Client: The target is a VOC family protein from a Chloroflexota bacterium.

Target sequence: MAEHGQMGHVEIPADDPERAKRFYGELFGWKFQAPEGYEGYHMFRAGPGEVGGAIGRRGEMARQTMVQYVSVDSIDDVAARVSGLGGEVIVPRTEVPGQGWYGVVRDSEGGEIGLWETTDQAQA

Starting minibinder: MSKVERAIALVKELPDDDPDAWLRVPVKLSNMSDRLVLAAMYHAAKKETDPEKKRKQERSLKETFLQFLEEEKAAQQ

In silico complex, binder last:
């Protein structure tokens, strides 16, 4: 399980997902998989570790810019502190039933960072 | 039987046309990226209004969850 502060997922926006797959595949050897019904969404693993991501069509299944996701203990606690640190909540804490919650904030430098919080109740 | 093996058995019995069915399987994936992929797929399926595309998405969500569980099982061996 990822620890608070651990980065583990990246969403890569693309205007042309096939072109983006060629770029990343040719340079880094990444392999892509697109689930049926999810055209324009291409998941991948970034090496032998647990880090992965997806190439998504910009403004559809991906945001406008690249978003790296960081695991946190509590999105609510992070969100409460973001404005005092020069950032802004963009996507509030949003449930993925049974698996956890995600959110998106703007950092002090204008970039977007994704947040992931796992649910405590999954182990019962 | 391990937790992941029980989860695999339960997922295989789930209906293909209910994106919430996997919530009844009491296991968290250990890989953060896999969970975020499922999150993206889940929200896309919930928003989809074309019935045919929505059914494909719901089936893919189940199949992808199963794939990630099988990978997790393999990693335990």
């Amino acid at each position: 399980m990822a620890e608070h502060g651990q980065m583990g997922h990246v969403e890569i926006p693309a205007d042309d997902p096939e072109r983006a797959k060629r770029f990343y595949g040719e340079l880094f050897g990444w392999k892509f998989q697109a689930p049926e019904g999810y055209e324009g969404y291409h998941m991948f693993r970034a090496g032998p570790g647990e880090v992965g991501g997806a190439i998504g069509r910009r403004g559809e299944m991906a945001r406008q810019t690249m978003v790296q996701y960081v695991s946190v203990d509590s999105i609510d606690d992070v969100a409460a502190r973001v404005s005092g640190l020069g950032g802004e909540v963009i996507v509030p804490r949003t449930e993925v039933p049974g698996q956890g919650w995600y959110g998106v904030v703007r950092d002090s430098e204008g970039g977007e960072i994704g947040l992931w919080e796992t649910t405590d109740q999954a182990q019962a | 039987m391990s937790k992941v093996e029980r989860a695999i058995a339960l997922v295989k019995e789930l209906p293909d046309d209910d994106p919430d069915a996997w919530l009844r399987v009491p296991v968290k994936l250990s890989n953060m990226s896999d969970r975020l992929v499922l999150a993206a797929m889940y929200h896309a399926a919930k928003k989809e209004t074309d019935p045919e595309k929505k059914r494909k998405q719901e089936r893919s969500l189940k199949e992808t969850f199963l794939q990630f569980l099988e990978e997790e099982k393999a990693a335990q061996q």

Consultant: Every structure and binding outcome here is a prediction, and none comes from measurement.

Client: What does the binder substitution Val27→Pro do in the first trial?

Consultant: It is predicted to stabilize the complex, and joins the parent sequence. This loop position loses its backbone hydrogen bond to target Gln99, but binder Leu23 forms one instead. Binder Arg24 gains a salt bridge to target Glu95 and packing against Pro97, while binder His43 eases off target Tyr102. Proline has no steady contact itself, so it may help by restricting the loop's shape.

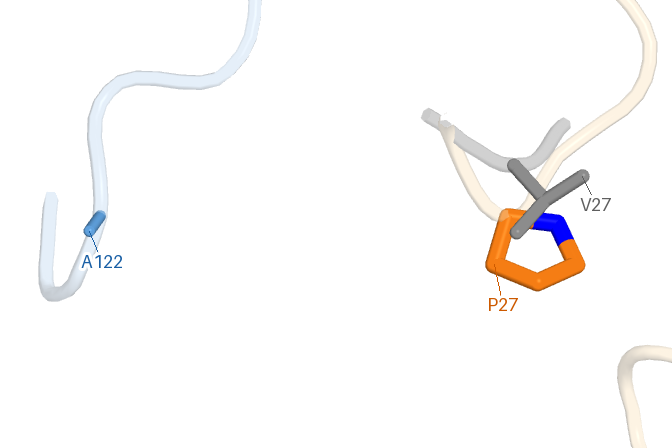
Val27→Pro near target Ala122, with the old side chain gray, the new one orange and the target's residues blue. Dashes in these pictures mark polar contacts in a single prediction; the text counts only contacts that most of the models share.

Client: And Ser33→Ala, in the binder's third helix?

Consultant: The prediction is a destabilized complex, so serine stays. Serine hydrogen-bonds to target His9 and the Gly53 backbone. Alanine still lies against target Gly52 and bonds to His9 through its backbone, but the Gly53 bond disappears, suggesting that the hydroxyl matters.

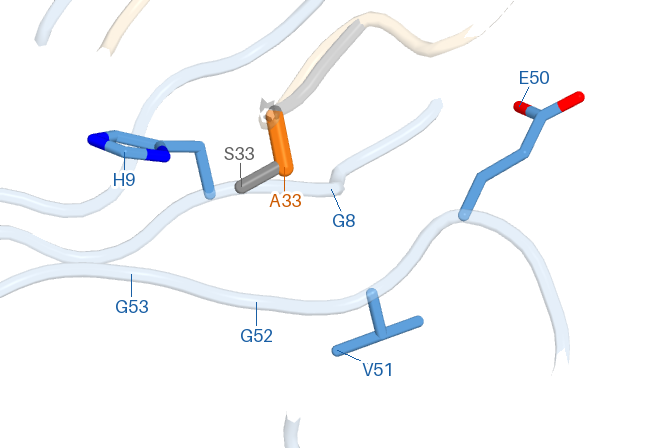
Ser33→Ala beside target His9, Gly52 and Gly53.

Client: What about Lys28→Gly together with Arg35→Ala?

Consultant: The pair is predicted to stabilize the complex, and both enter the parent sequence. In the loop, lysine rests against target Gly98, whereas glycine bonds backbone to backbone with target Gln121. In the third helix, alanine gives up arginine's hydrogen bonds to target Gln99 and Thr118 but still touches Trp116. The backbone of binder Leu29 now bonds to Gln99. Smaller side chains may let the loop settle, though neither substitution can be credited alone.

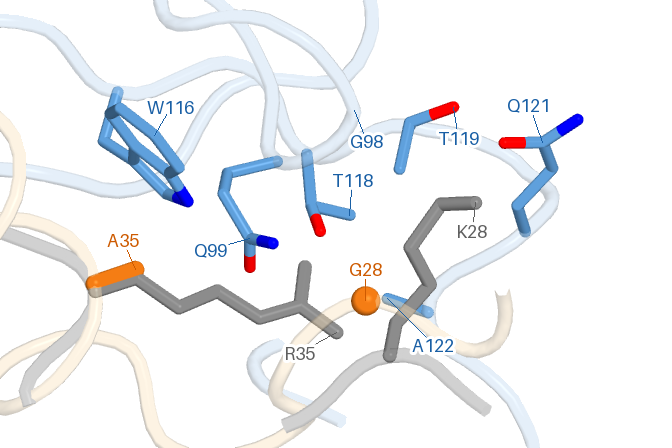
Lys28→Gly and Arg35→Ala among target Gly98, Gln99, Trp116, Thr118 and Gln121.

Client: How does Ser33→Arg fare?

Consultant: It is predicted to destabilize the complex and is dropped. Arginine trades serine's hydrogen bonds for one to the backbone of target Phe44, and brings positive charge close to target Arg45. Binder Met32 also loses contact with target Tyr69 and Val70. Taken with the alanine result, this suggests a site suited to something small and polar.

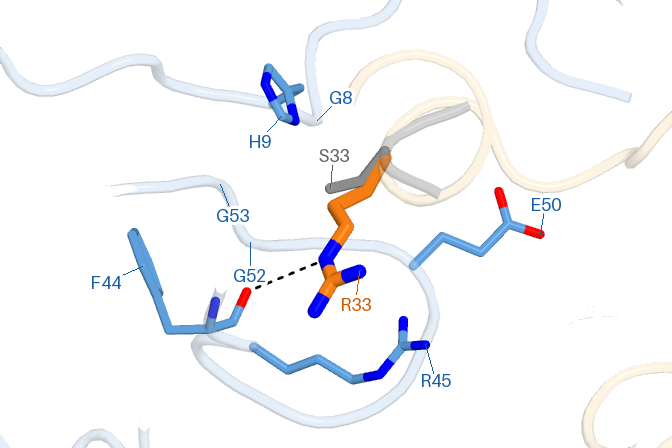
Ser33→Arg near target His9, Phe44 and Arg45.

Client: What happens with Asp34→Asn?

Consultant: Predicted stability is about the same, so the parent sequence stands. The salt bridge from the third helix to target Arg45 becomes a hydrogen bond, apparently an adequate replacement.

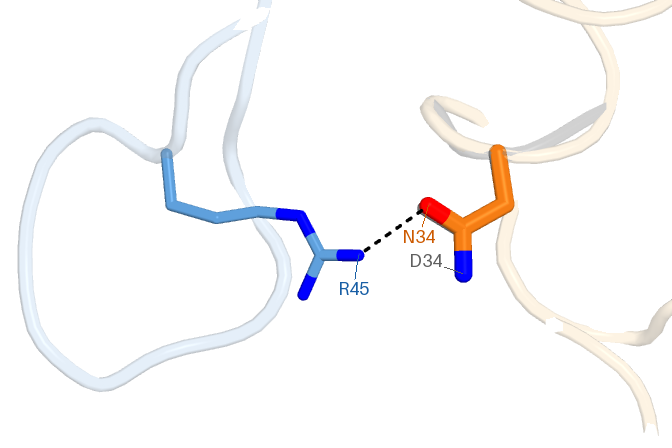
Asp34→Asn beside target Arg45.

Client: And Lys3→Arg, in the first helix?

Consultant: It is predicted to be neutral and is not kept. Both side chains are positive, and neither holds a lasting contact with the target.

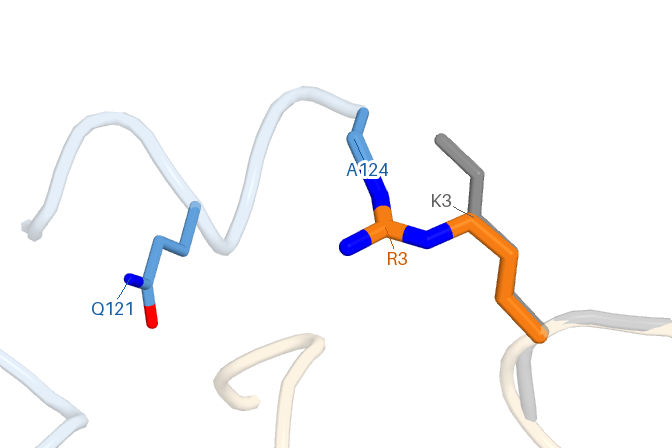
Lys3→Arg with target Gln121 and Ala124.

Client: What does a trial of Ala45→Val with Phe65→Tyr give?

Consultant: No appreciable change in predicted stability, so neither is adopted. Valine, like alanine, only grazes target Tyr38 from the third helix. In the fourth helix, tyrosine adds a hydroxyl and turns a glancing contact with target Gln99 into packing and a hydrogen bond, without evident benefit.

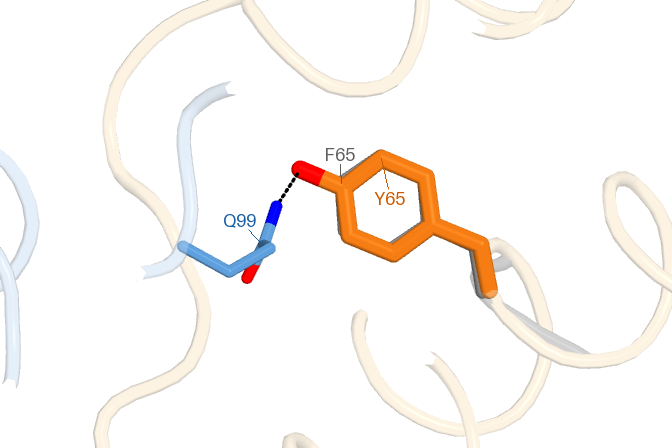
Phe65→Tyr beside target Gln99.

Client: How about Pro27→Leu and Leu29→Tyr, both in the loop?

Consultant: Together they are predicted to destabilize the complex, and the parent sequence is retained. Position 27 skims target Gln121 through Gln123 either way. Tyrosine lacks Leu29's backbone bond to target Gln99, and binder Met32 slips off target Val70. A changed loop shape could explain this, with either substitution responsible.

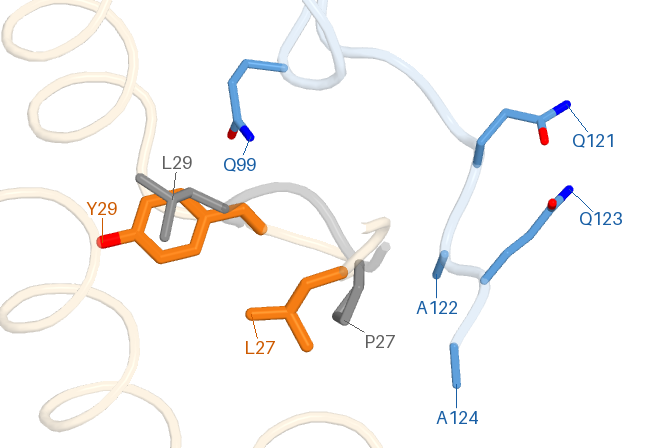
Pro27→Leu and Leu29→Tyr near target Gln99 and Gln121 through Ala124.

Client: What if Asp34→Asn is paired with His43→Asn?

Consultant: The complex is predicted to be about as stable, and neither carries forward. Asn34 again hydrogen-bonds to target Arg45 in place of the salt bridge. Farther along the third helix, Asn43 offers its amide to target Tyr102 for a hydrogen bond, where histidine hardly makes contact.

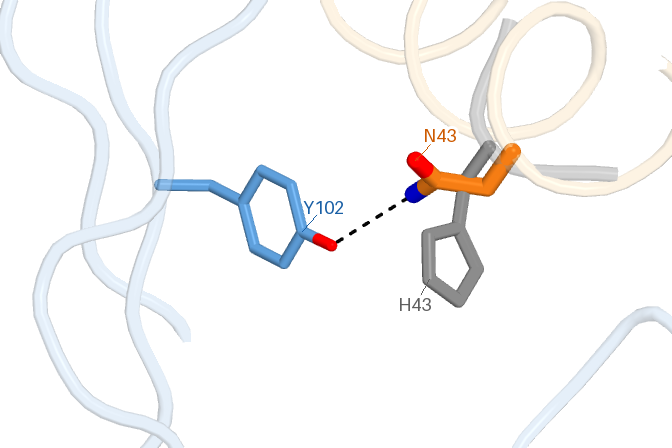
His43→Asn beside target Tyr102.

Client: And Phe65→Tyr alone?

Consultant: Predicted stability hardly moves, so phenylalanine remains. The hydrogen bond and packing with target Gln99 reappear, but perhaps only repay the cost of taking polar groups out of water.

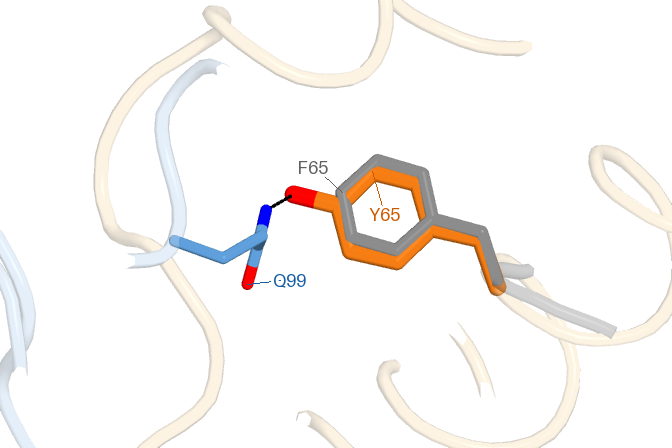
Phe65→Tyr with target Gln99.

Client: What comes of Lys3→Arg with Asp34→Asn?

Consultant: This trial is predicted to be neutral, leaving the parent sequence as it is. Arginine now brushes target Ala122 and Gln123, while asparagine again keeps target Arg45 engaged without a charge.

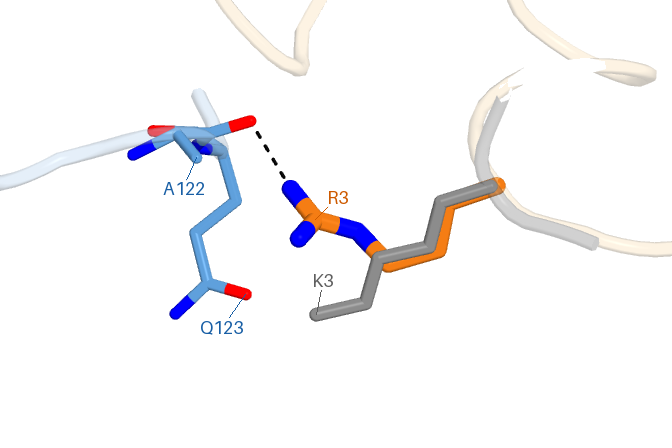
Lys3→Arg near target Ala122 and Gln123.

Client: What about Gln67→Asp, in the fourth helix?

Consultant: It is predicted neither to stabilize nor to destabilize the complex, and is set aside. The shorter aspartate loses glutamine's hydrogen bond to target Gln33, which suggests that bond contributes little.

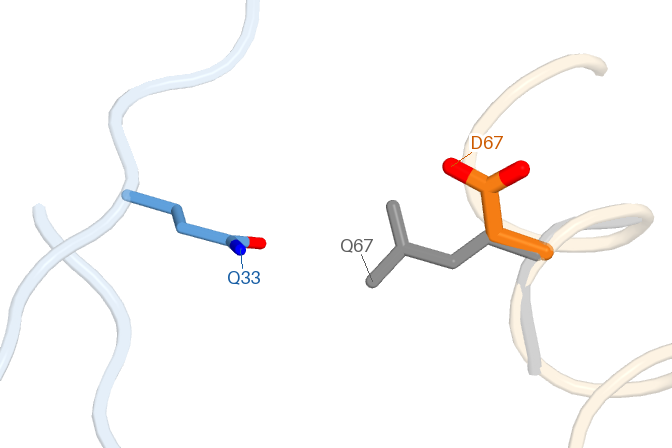
Gln67→Asp near target Gln33.

Client: And Pro26→Leu with Glu71→Lys?

Consultant: These are predicted to destabilize the complex, so both are discarded. In the fourth helix, glutamate's salt bridge to target Arg45 gives way to a positive lysine near that positive arginine. In the loop, leucine only skims target Gly98 and Gln121, but nearby backbone bonds rearrange, with target Gln99 passing from binder Leu23 to Pro27. Repulsion is a plausible cause, although the loop may contribute.

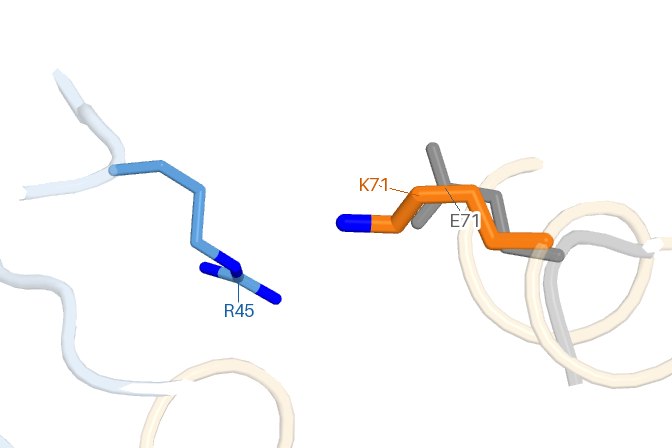
Glu71→Lys beside target Arg45.

Client: How do Lys3→Arg and Ala45→Val behave together?

Consultant: They leave predicted stability essentially level, and neither is retained. Arginine now rests against target Ala124 and valine against target Tyr38, where the original residues make little or no contact. The extra packing seems to add little.

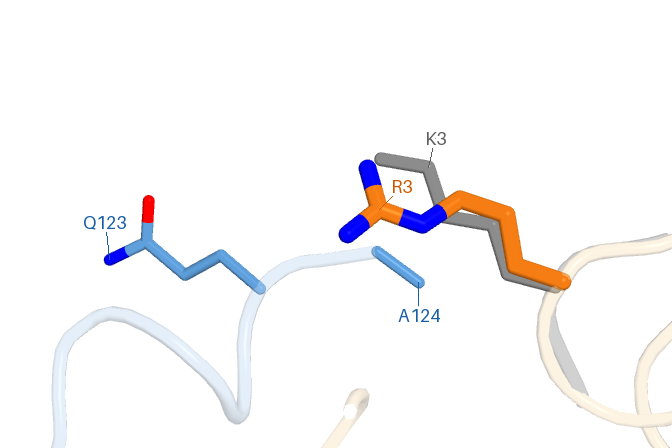
Lys3→Arg near target Gln123 and Ala124.

Client: And His43→Asn with Ala45→Val?

Consultant: No real shift in stability is predicted, so the parent sequence holds. Asparagine again replaces a faint contact with a hydrogen bond to target Tyr102, while valine scarcely reaches target Tyr38.

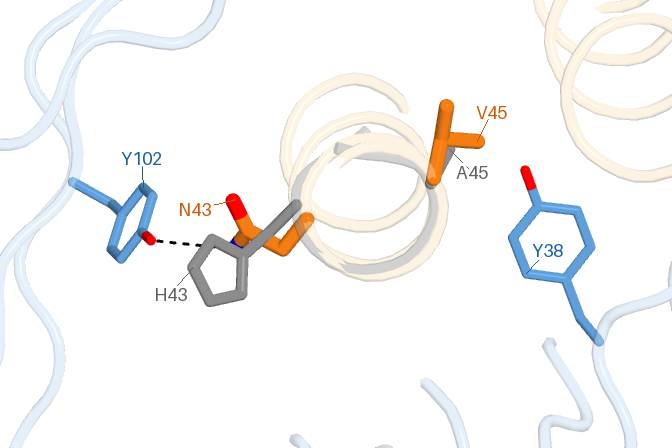
His43→Asn and Ala45→Val with target Tyr102 and Tyr38.

Client: What does Gly28→Thr with Tyr42→Arg do?

Consultant: It is predicted to destabilize the complex greatly, and is rejected. In the parent sequence, Gly28 bonds to the backbone of target Gln121, and Tyr42, in the third helix, lies against target Pro97. The variant cannot be placed reliably, so its contacts are unknown. Branched threonine might disfavor a shape that glycine allows, or arginine might poorly replace an aromatic ring against proline.

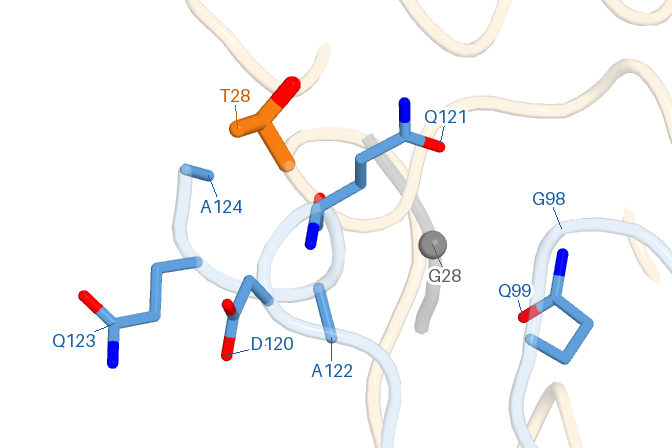
Gly28→Thr, overlaid on the parent's pose, near target Gly98, Gln99 and Gln121.

Client: What about Leu36→Asn with Tyr42→Phe?

Consultant: A large destabilization is predicted, and neither substitution survives. Binder Leu36 normally nestles against target His9, Tyr69 and Trp116, but this variant's binding position is uncertain. Phenylalanine preserves the ring that meets target Pro97, so polar asparagine in an aromatic pocket is the likelier cause, though the trial does not separate them.

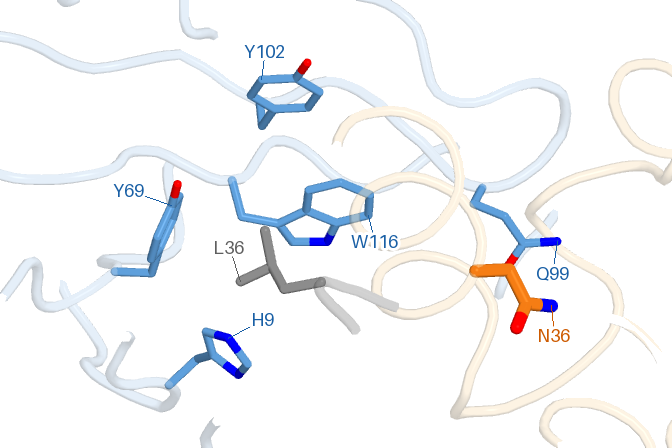
Leu36→Asn, overlaid on the parent's pose, among target His9, Tyr69 and Trp116.

Client: And Gln57→Leu, in the fourth helix?

Consultant: Stability is predicted to stay much the same, so glutamine remains. Leucine cannot make the side-chain hydrogen bond to the backbone of target Gly37, but keeps the packing against Gly37 and Tyr38 and the backbone bond to Tyr38. Binder Phe68 also gains contact with target Met43. Fit may matter more than polarity here.

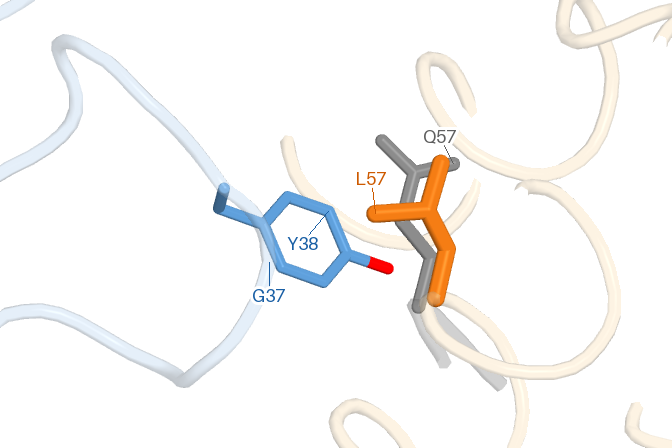
Gln57→Leu beside target Gly37 and Tyr38.

Client: Which design is best overall?

Consultant: The one carrying Val27→Pro, Lys28→Gly and Arg35→Ala, which together are predicted to stabilize the complex greatly relative to the start.

Final sequence: MSKVERAIALVKELPDDDPDAWLRVPPGLSNMSDALVLAAMYHAAKKETDPEKKRKQERSLKETFLQFLEEEKAAQQ

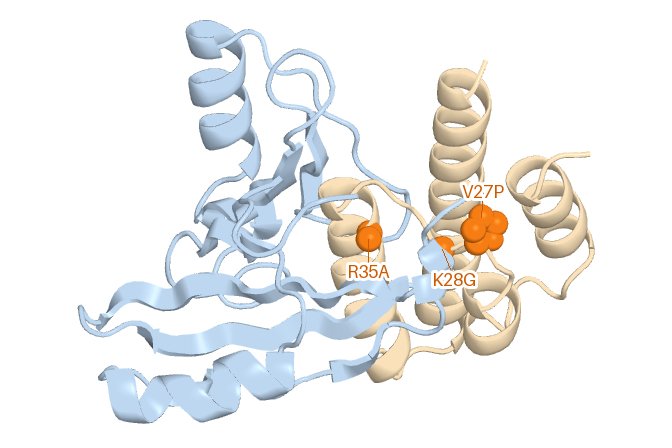
The final complex, with the target pale blue, the binder pale orange and side chains that differ from the start as orange spheres.

Client: What does this target want from a binder?

Consultant: The predictions favor a largely hydrophobic third helix, with binder Met32 and Leu36 against target Tyr69 and Trp116, binder Met41 and Ala44 against target Tyr38, and binder Tyr42 against target Pro97. Those roles rest on modelled contacts or paired substitutions. The small hydroxyl-bearing Ser33, facing target His9 and Gly53, has more direct support.

They also favor binder Pro27, and Gly28 together with a small Ala35, an arrangement in which the binder's backbone bonds to target Gln99 and Gln121. Binder Arg24 pairs with target Glu95. Near target Arg45, the binder appears to suit an acid at position 71 and either aspartate or asparagine at 34.

Hydrogen bonds gained or lost at binder positions 43, 57, 65 and 67 make little predicted difference. The predictions argue against replacing Ser33 and, less certainly, against positive charge near target Arg45, bulkier residues in the binder's loop, a polar residue at 36 or losing the ring at 42.